Student: The target is a DUF2147 domain-containing protein from Acidocella sp.: MRRNGYLALLFGALLFAPLTPAHATPSTVAASGQMMDEPPIGRWMTPDRDAVIQIAPCGTELCGQIVGMVLQPTDPVPRDWTGASLCGLTIIHAAAEREGDGRVLWRGSIINPHDGAAYHAQLTVGADHRLHLRGYVALPVFGLTQRWTAYNGPDATMDCRLSPTPRPMMTSASS

The starting nanobody, numbered sequentially like the target, is: EVQLVESGGGVVQPGGSLRLSCVASRIILSKSYMAWYRQTPGNQRDWLATIFPGDLTTYADSVKGRFTVSRDNAKNTVYLQMNSLRPEDTALYYCRDYNYDYWGQGTLVTVSS

Predicted complex (target, then binder):
């Protein structure tokens, strides 16, 4: 009889790994204006709601600059690992790459401005109108994905200050 | 100053075609990222298509195969060819320049149901 313990292990690994998180819910995509190939251009608020990054053309690539930081009135403007102001620092570089399925992915790098560490980055705009940023060191599968929201609030001060609270509630996403 | 002026909107029957134009002033179109958006009342502007320097084009899934973005650098004009129009394509259509973050005034497209 050709019954192996390997089949049980393969079934066990298969049941644990691929079926639970990755295949949860495909369905609720009924958006007015959902985009996967939209360029990630605009002003984006980080998930912790502490910074606004402007992504814009820089030659044939896109660059992301820090244009706002949420600071208490008494906080100094943060400085990078070299002692320069974070205000206006370019932390993202990305270029369009066409994938084998014809979709476009924005790939490049992101810098942690506090310690100068650079990570590979993949950027897309999801149907949720958010920027999906995946940062990783070696392989994308080991990366961390953040979702940044469109920022339509007032401009920061000349030194990139934004009020901590209340945030402008009158601005809508993208318009 | 930079100006984008859309034209070519109008009333069309379902299944019909329209070509929108966006004439740009005081920008070098061949070096610009240009896009088309549309907006229905009470909703956000929806991205439709982008044309990049070097003429790479990308499309929203909702319009892929029906809409084509192109440009004529000699005329400093971006086009949106819209085929197989449907009532849900009724909207105000905008041209956008990403390099200067400028929007046109929009042109209305009405697809009669």

Tutor: All structures and binding outcomes here are computed predictions, not measurements.

Student: The first mutant combines F52->Q, L56->I and N99->S. Binder F52 rests on target P39 and W106, L56 grazes target A96 and R98, and N99 meets target P57. Does it bind more poorly?

Tutor: Yes, predicted binding falls, so we keep the starting design. No reliable pose emerges to show which mutation is responsible.

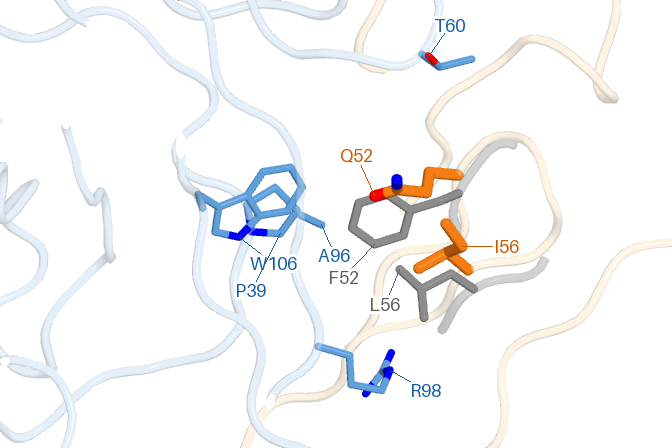
F52->Q and L56->I near target P39, R98 and W106, with old side chains gray, new ones orange and target residues blue. Here and below, any dashes link polar atoms that lie close in one sampled model; the text counts only contacts that most of the models share.

Student: In CDR1, Y33 touches target I41, P57 and L62 and hydrogen-bonds to the target's T60 backbone. Would Y33->F raise or lower binding?

Tutor: It is predicted to raise it greatly, and this becomes the working design. F33 contacts target P57, T60, L62 and W106, while binder P53 reaches T60. Shedding the hydroxyl probably lets the ring settle better into this largely nonpolar patch.

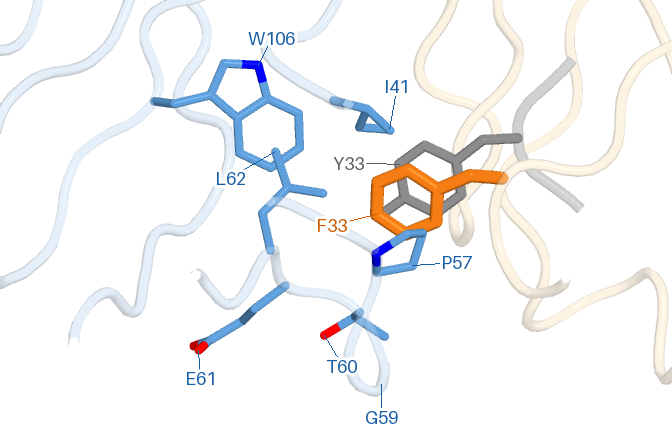
Y33->F among target I41, P57, T60, L62 and W106.

Student: In CDR2, T58 touches target D37 and V104, hydrogen-bonding to the D37 backbone. Is T58->L a stronger binder?

Tutor: No, it is modelled as far weaker. Leucine meets target P39 and V104, but the pose shifts and binder T57 loses its bond to target R98. Threonine's hydroxyl likely anchors this stretch.

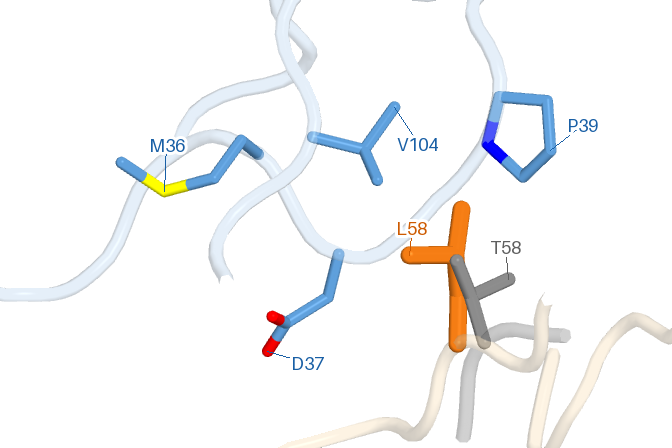
T58->L beside target D37, P39 and V104.

Student: F33 lies against target P57, T60, L62 and W106. With F33->T alone, would binding stay the same?

Tutor: No, predicted binding drops sharply. Of those partners, threonine keeps only P57, apparently being too small to span the patch.

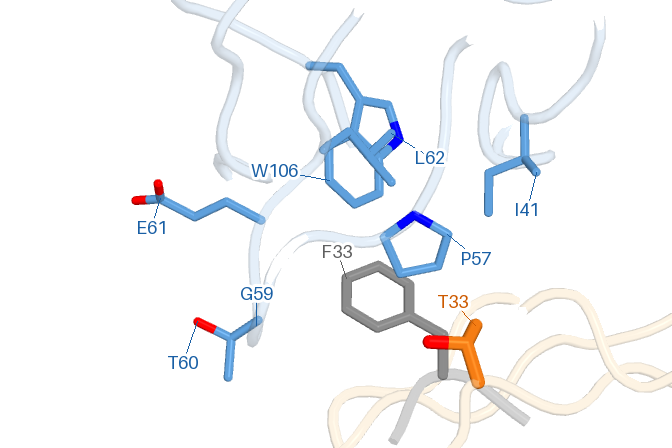
F33->T facing target P57, T60, L62 and W106.

Student: N99, in CDR3, touches target P57. Should N99->M go into affinity maturation?

Tutor: No, it is expected to undermine binding. Methionine still touches P57, so the contacts leave the loss unexplained.

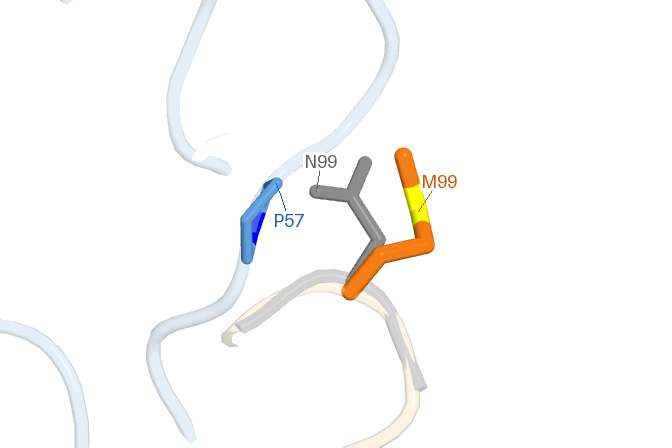
N99->M beside target P57.

Student: G54, in CDR2, has no steady target partner. Is G54->T going to bind worse?

Tutor: No, about equally in the prediction, and it is not adopted. Threonine reaches target T60, but losses elsewhere, including F33's contact with target W106, may cancel that gain.

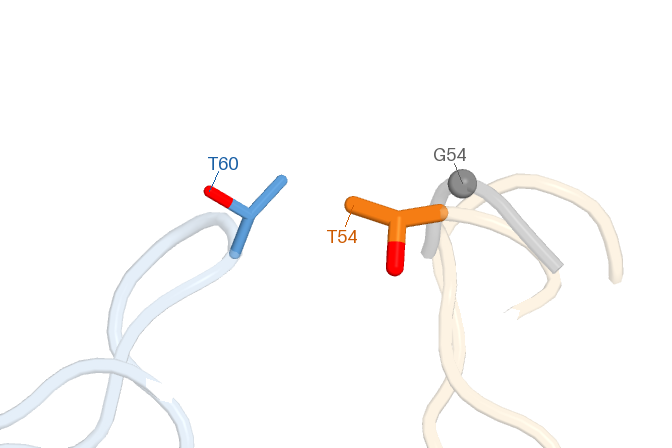
G54->T beside target T60.

Student: Next come S32->H, T57->E and T58->L. S32 has no steady partner, T57's backbone bonds to target R98, and T58 holds target D37 and V104. Is binding poorer?

Tutor: Yes, as modelled. H32 stays unengaged, E57 only brushes target R98, and L58 meets target P39 and V104. Both hydrogen bonds disappear, and T58->L is the likeliest culprit, given its effect alone.

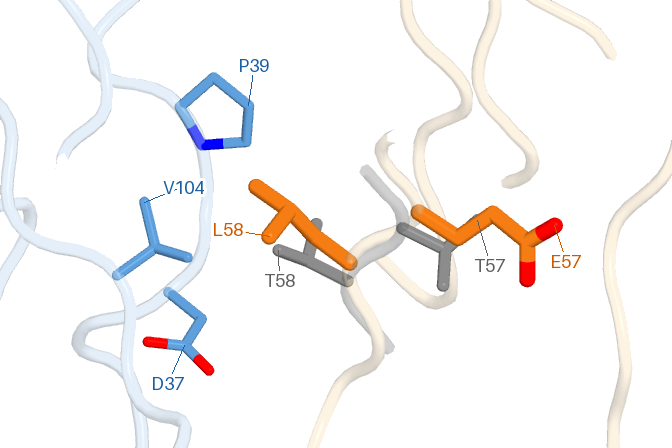
T58->L and T57->E with target D37, P39 and V104.

Student: Would F33->I, L56->I and Y98->L raise or lower binding? F33 covers the target's L62 patch, L56 now contacts target R98 and V104, and CDR3's Y98 touches target P39, I41 and P57.

Tutor: Lower it greatly, by prediction, with no dependable pose. Losing two aromatic rings may remove too much packing surface, though the mutations cannot be separated.

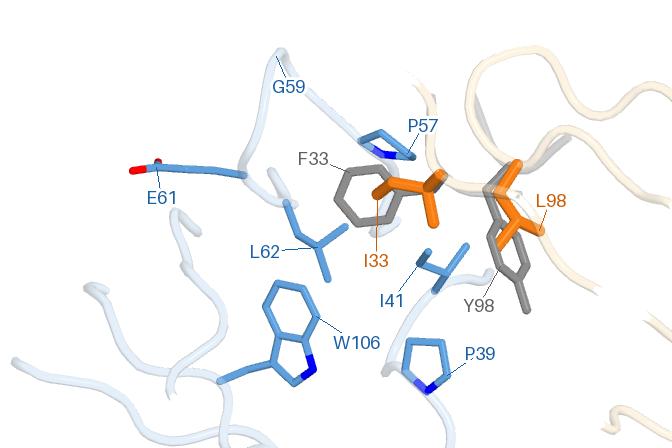
F33->I and Y98->L near target P39, I41, P57 and L62.

Student: Y100, in CDR3, makes no lasting target contact. Is Y100->T stronger?

Tutor: No, computed binding is equivalent, and Y100 stays. Threonine finds no partner either, suggesting this position contributes little.

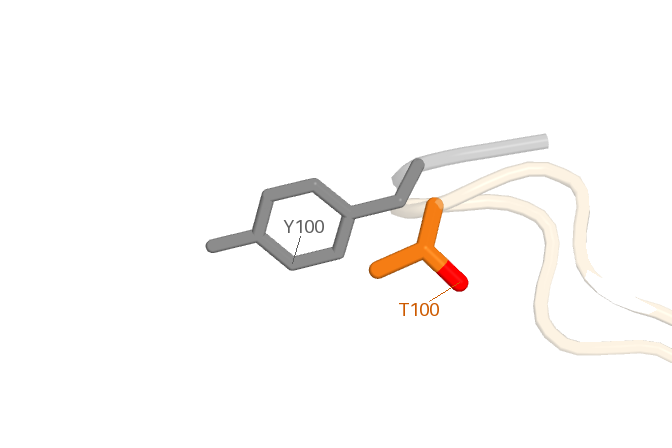
Y100->T, with no target residue near enough to draw.

Student: Would binding hold steady with F52->M, L56->Y and Y59->R? In CDR2, F52 touches target P39 and W106, L56 target R98 and V104, and Y59 skims target D37.

Tutor: No, predicted binding falls steeply. M52 keeps only target W106, Y56 meets target A96 and R98, and R59 still skims D37. Binder Y37 and Q44 gain hydrogen bonds to target E38 and H129, but F33 loses target T60 and W106, which may matter more.

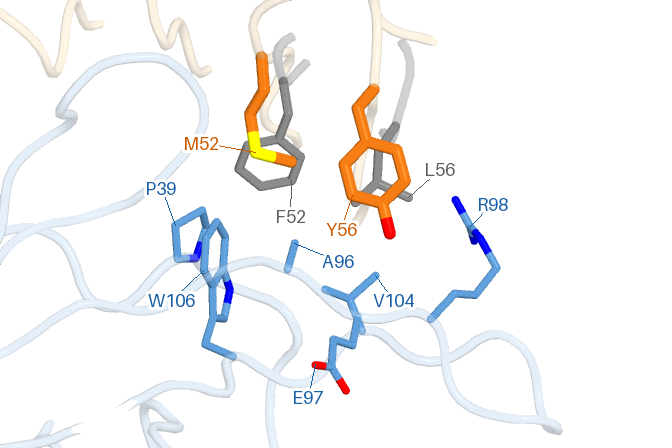
L56->Y and F52->M near target P39, A96, R98 and W106.

Student: Should L29->V, F52->L and N99->V go forward? L29 has no steady partner, F52 touches target P39 and W106, and N99 target P57.

Tutor: They are optional: predicted binding barely changes, so the working design stands. V29 remains unengaged, L52 keeps target W106 but not P39, and V99 keeps target P57. A ring at 52 seems dispensable.

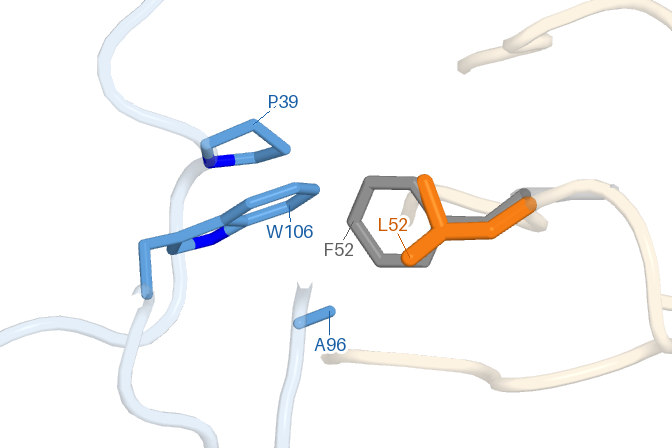
F52->L near target P39, A96 and W106.

Student: Will K31->R, F52->A and Y59->P bind worse? K31 and Y59 graze target G59 and D37 respectively, while F52 leans on target P39 and W106.

Tutor: Yes, far worse in the prediction, with no trustworthy pose. Alanine may leave a gap and proline may distort the backbone, but neither is tested alone.

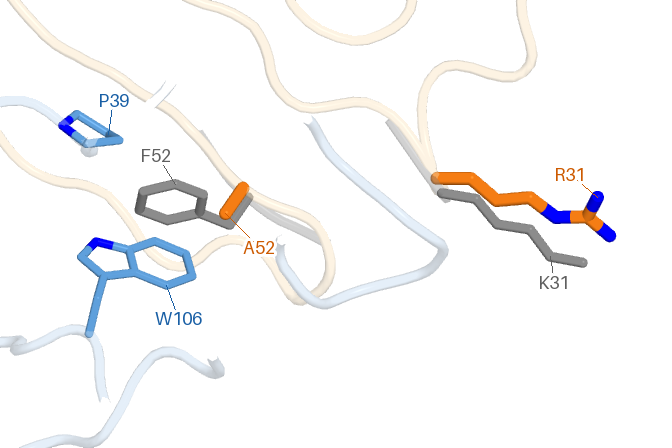
F52->A and K31->R with target P39 and W106.

Student: Consider F52->Y, L56->F and T57->A. F52 contacts target P39 and W106, L56 target R98 and V104, and T57 bonds to R98. Does binding suffer?

Tutor: No, modelled binding is comparable, and none is kept. Y52 retains target W106, F56 retains leucine's partners, and A57 loses the bond. New contacts, binder F33 with target I41 and binder Y37 with target E38, may compensate.

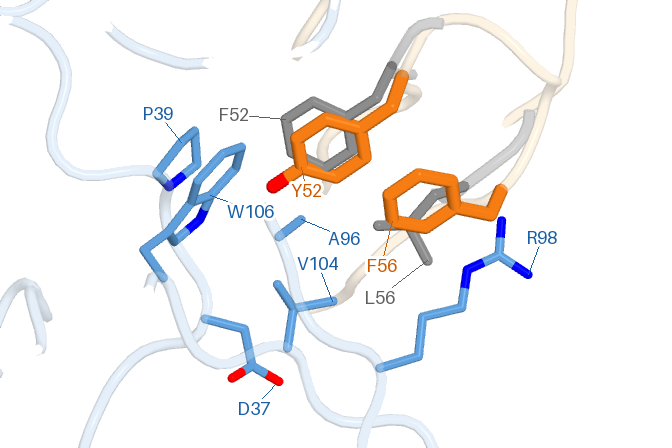
L56->F and F52->Y near target P39, R98, V104 and W106.

Student: Which way would F33->Y, T57->L and Y100->N move binding? F33 occupies the target's L62 patch, T57 bonds to target R98, and Y100 is unengaged.

Tutor: Down, the predictions say. L57 keeps the backbone bond and N100 stays unengaged. Y33 bonds to target T60 again, while binder P53 loses T60 and binder K64 loses its salt bridge to target D37. This fits the earlier preference for phenylalanine, without isolating it.

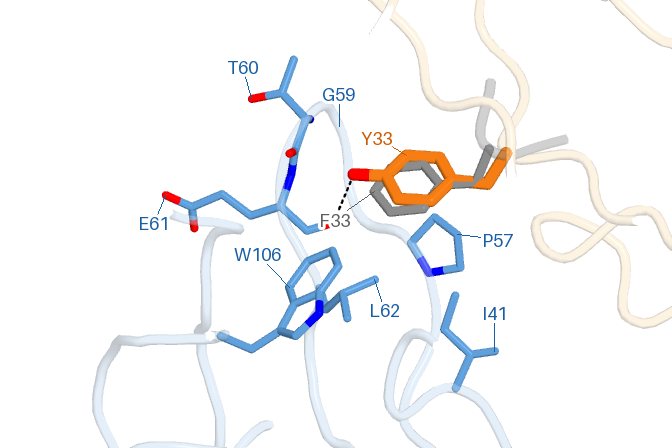
F33->Y among target P57, T60, L62 and W106.

Student: Is the mutant with L29->V, F52->L and G54->T stronger? Of the old residues, only F52 has steady partners, target P39 and W106.

Tutor: Yes, it is predicted to be stronger and becomes the working design. L52 touches target W106, T54 adds target T60, and V29 has no steady partner. Each mutation appears earlier in a neutral mutant, so the benefit seems to depend on combining them. Unlike with G54->T alone, F33 keeps target W106.

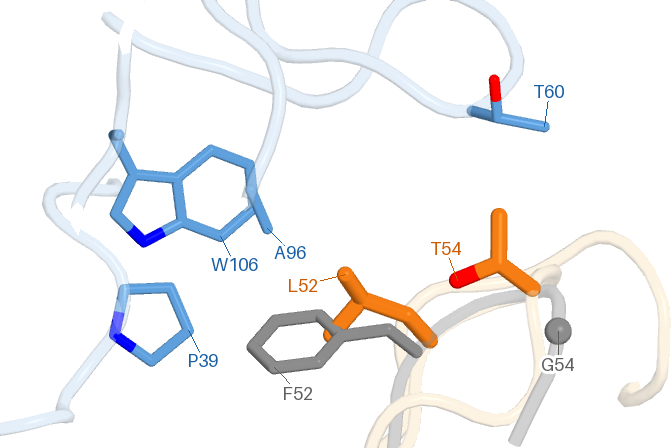
F52->L and G54->T near target P39, T60 and W106.

Student: F33 now touches target P57, T60, E61, L62 and W106. Would F33->L leave binding unchanged?

Tutor: No, computed binding plunges. Leucine retains only P57. Being hydrophobic appears insufficient without the ring's broad, flat face.

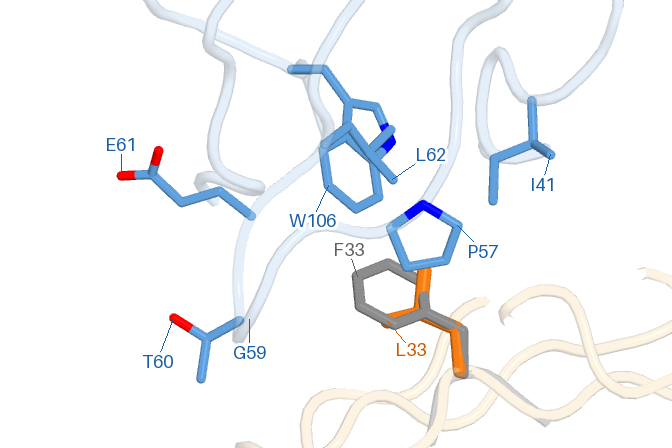
F33->L facing target P57, T60, E61, L62 and W106.

Student: L52 rests against target W106. Should L52->W be included?

Tutor: No, it is expected to weaken binding severely. Tryptophan reaches target P39, A96 and W106, but binder F33 loses W106 and T58 loses its bond to target D37. Its bulk probably pushes both anchors out of place.

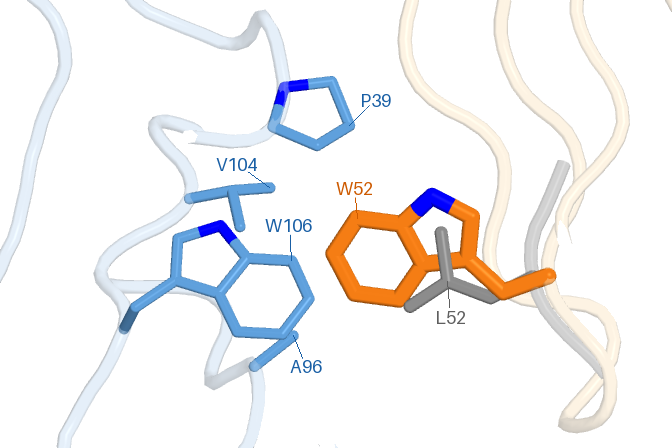
L52->W among target P39, A96, V104 and W106.

Student: Which design is best overall?

Tutor: The one carrying L29->V, Y33->F, F52->L and G54->T, with a confidently modelled interface and far better predicted binding than the start: EVQLVESGGGVVQPGGSLRLSCVASRIIVSKSFMAWYRQTPGNQRDWLATILPTDLTTYADSVKGRFTVSRDNAKNTVYLQMNSLRPEDTALYYCRDYNYDYWGQGTLVTVSS

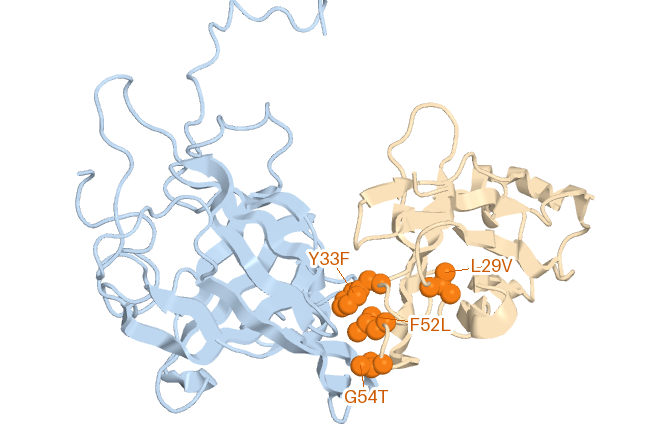
The final complex, with the target pale blue, the binder pale orange and side chains changed from the start as orange spheres.

Student: What does this target want from a binder?

Tutor: The predictions favor phenylalanine at binder position 33, spread across target P57, L62 and W106, and threonine at 58, bonded to the target's D37 backbone. They also favor leucine at 52 alongside threonine at 54, a pairing seen only with V29.

Around these, binder W47 and T50 cover target P39, Y98 and N99 meet target P57, and T57's backbone bonds to target R98. Binder D61 and K64 form salt bridges with target R103 and D37, though neither is probed by mutation.

The predictions argue against smaller side chains or tyrosine at 33, leucine at 58, tryptophan at 52 and methionine at 99. Extra contacts seem to help little when they dislodge F33 or T58.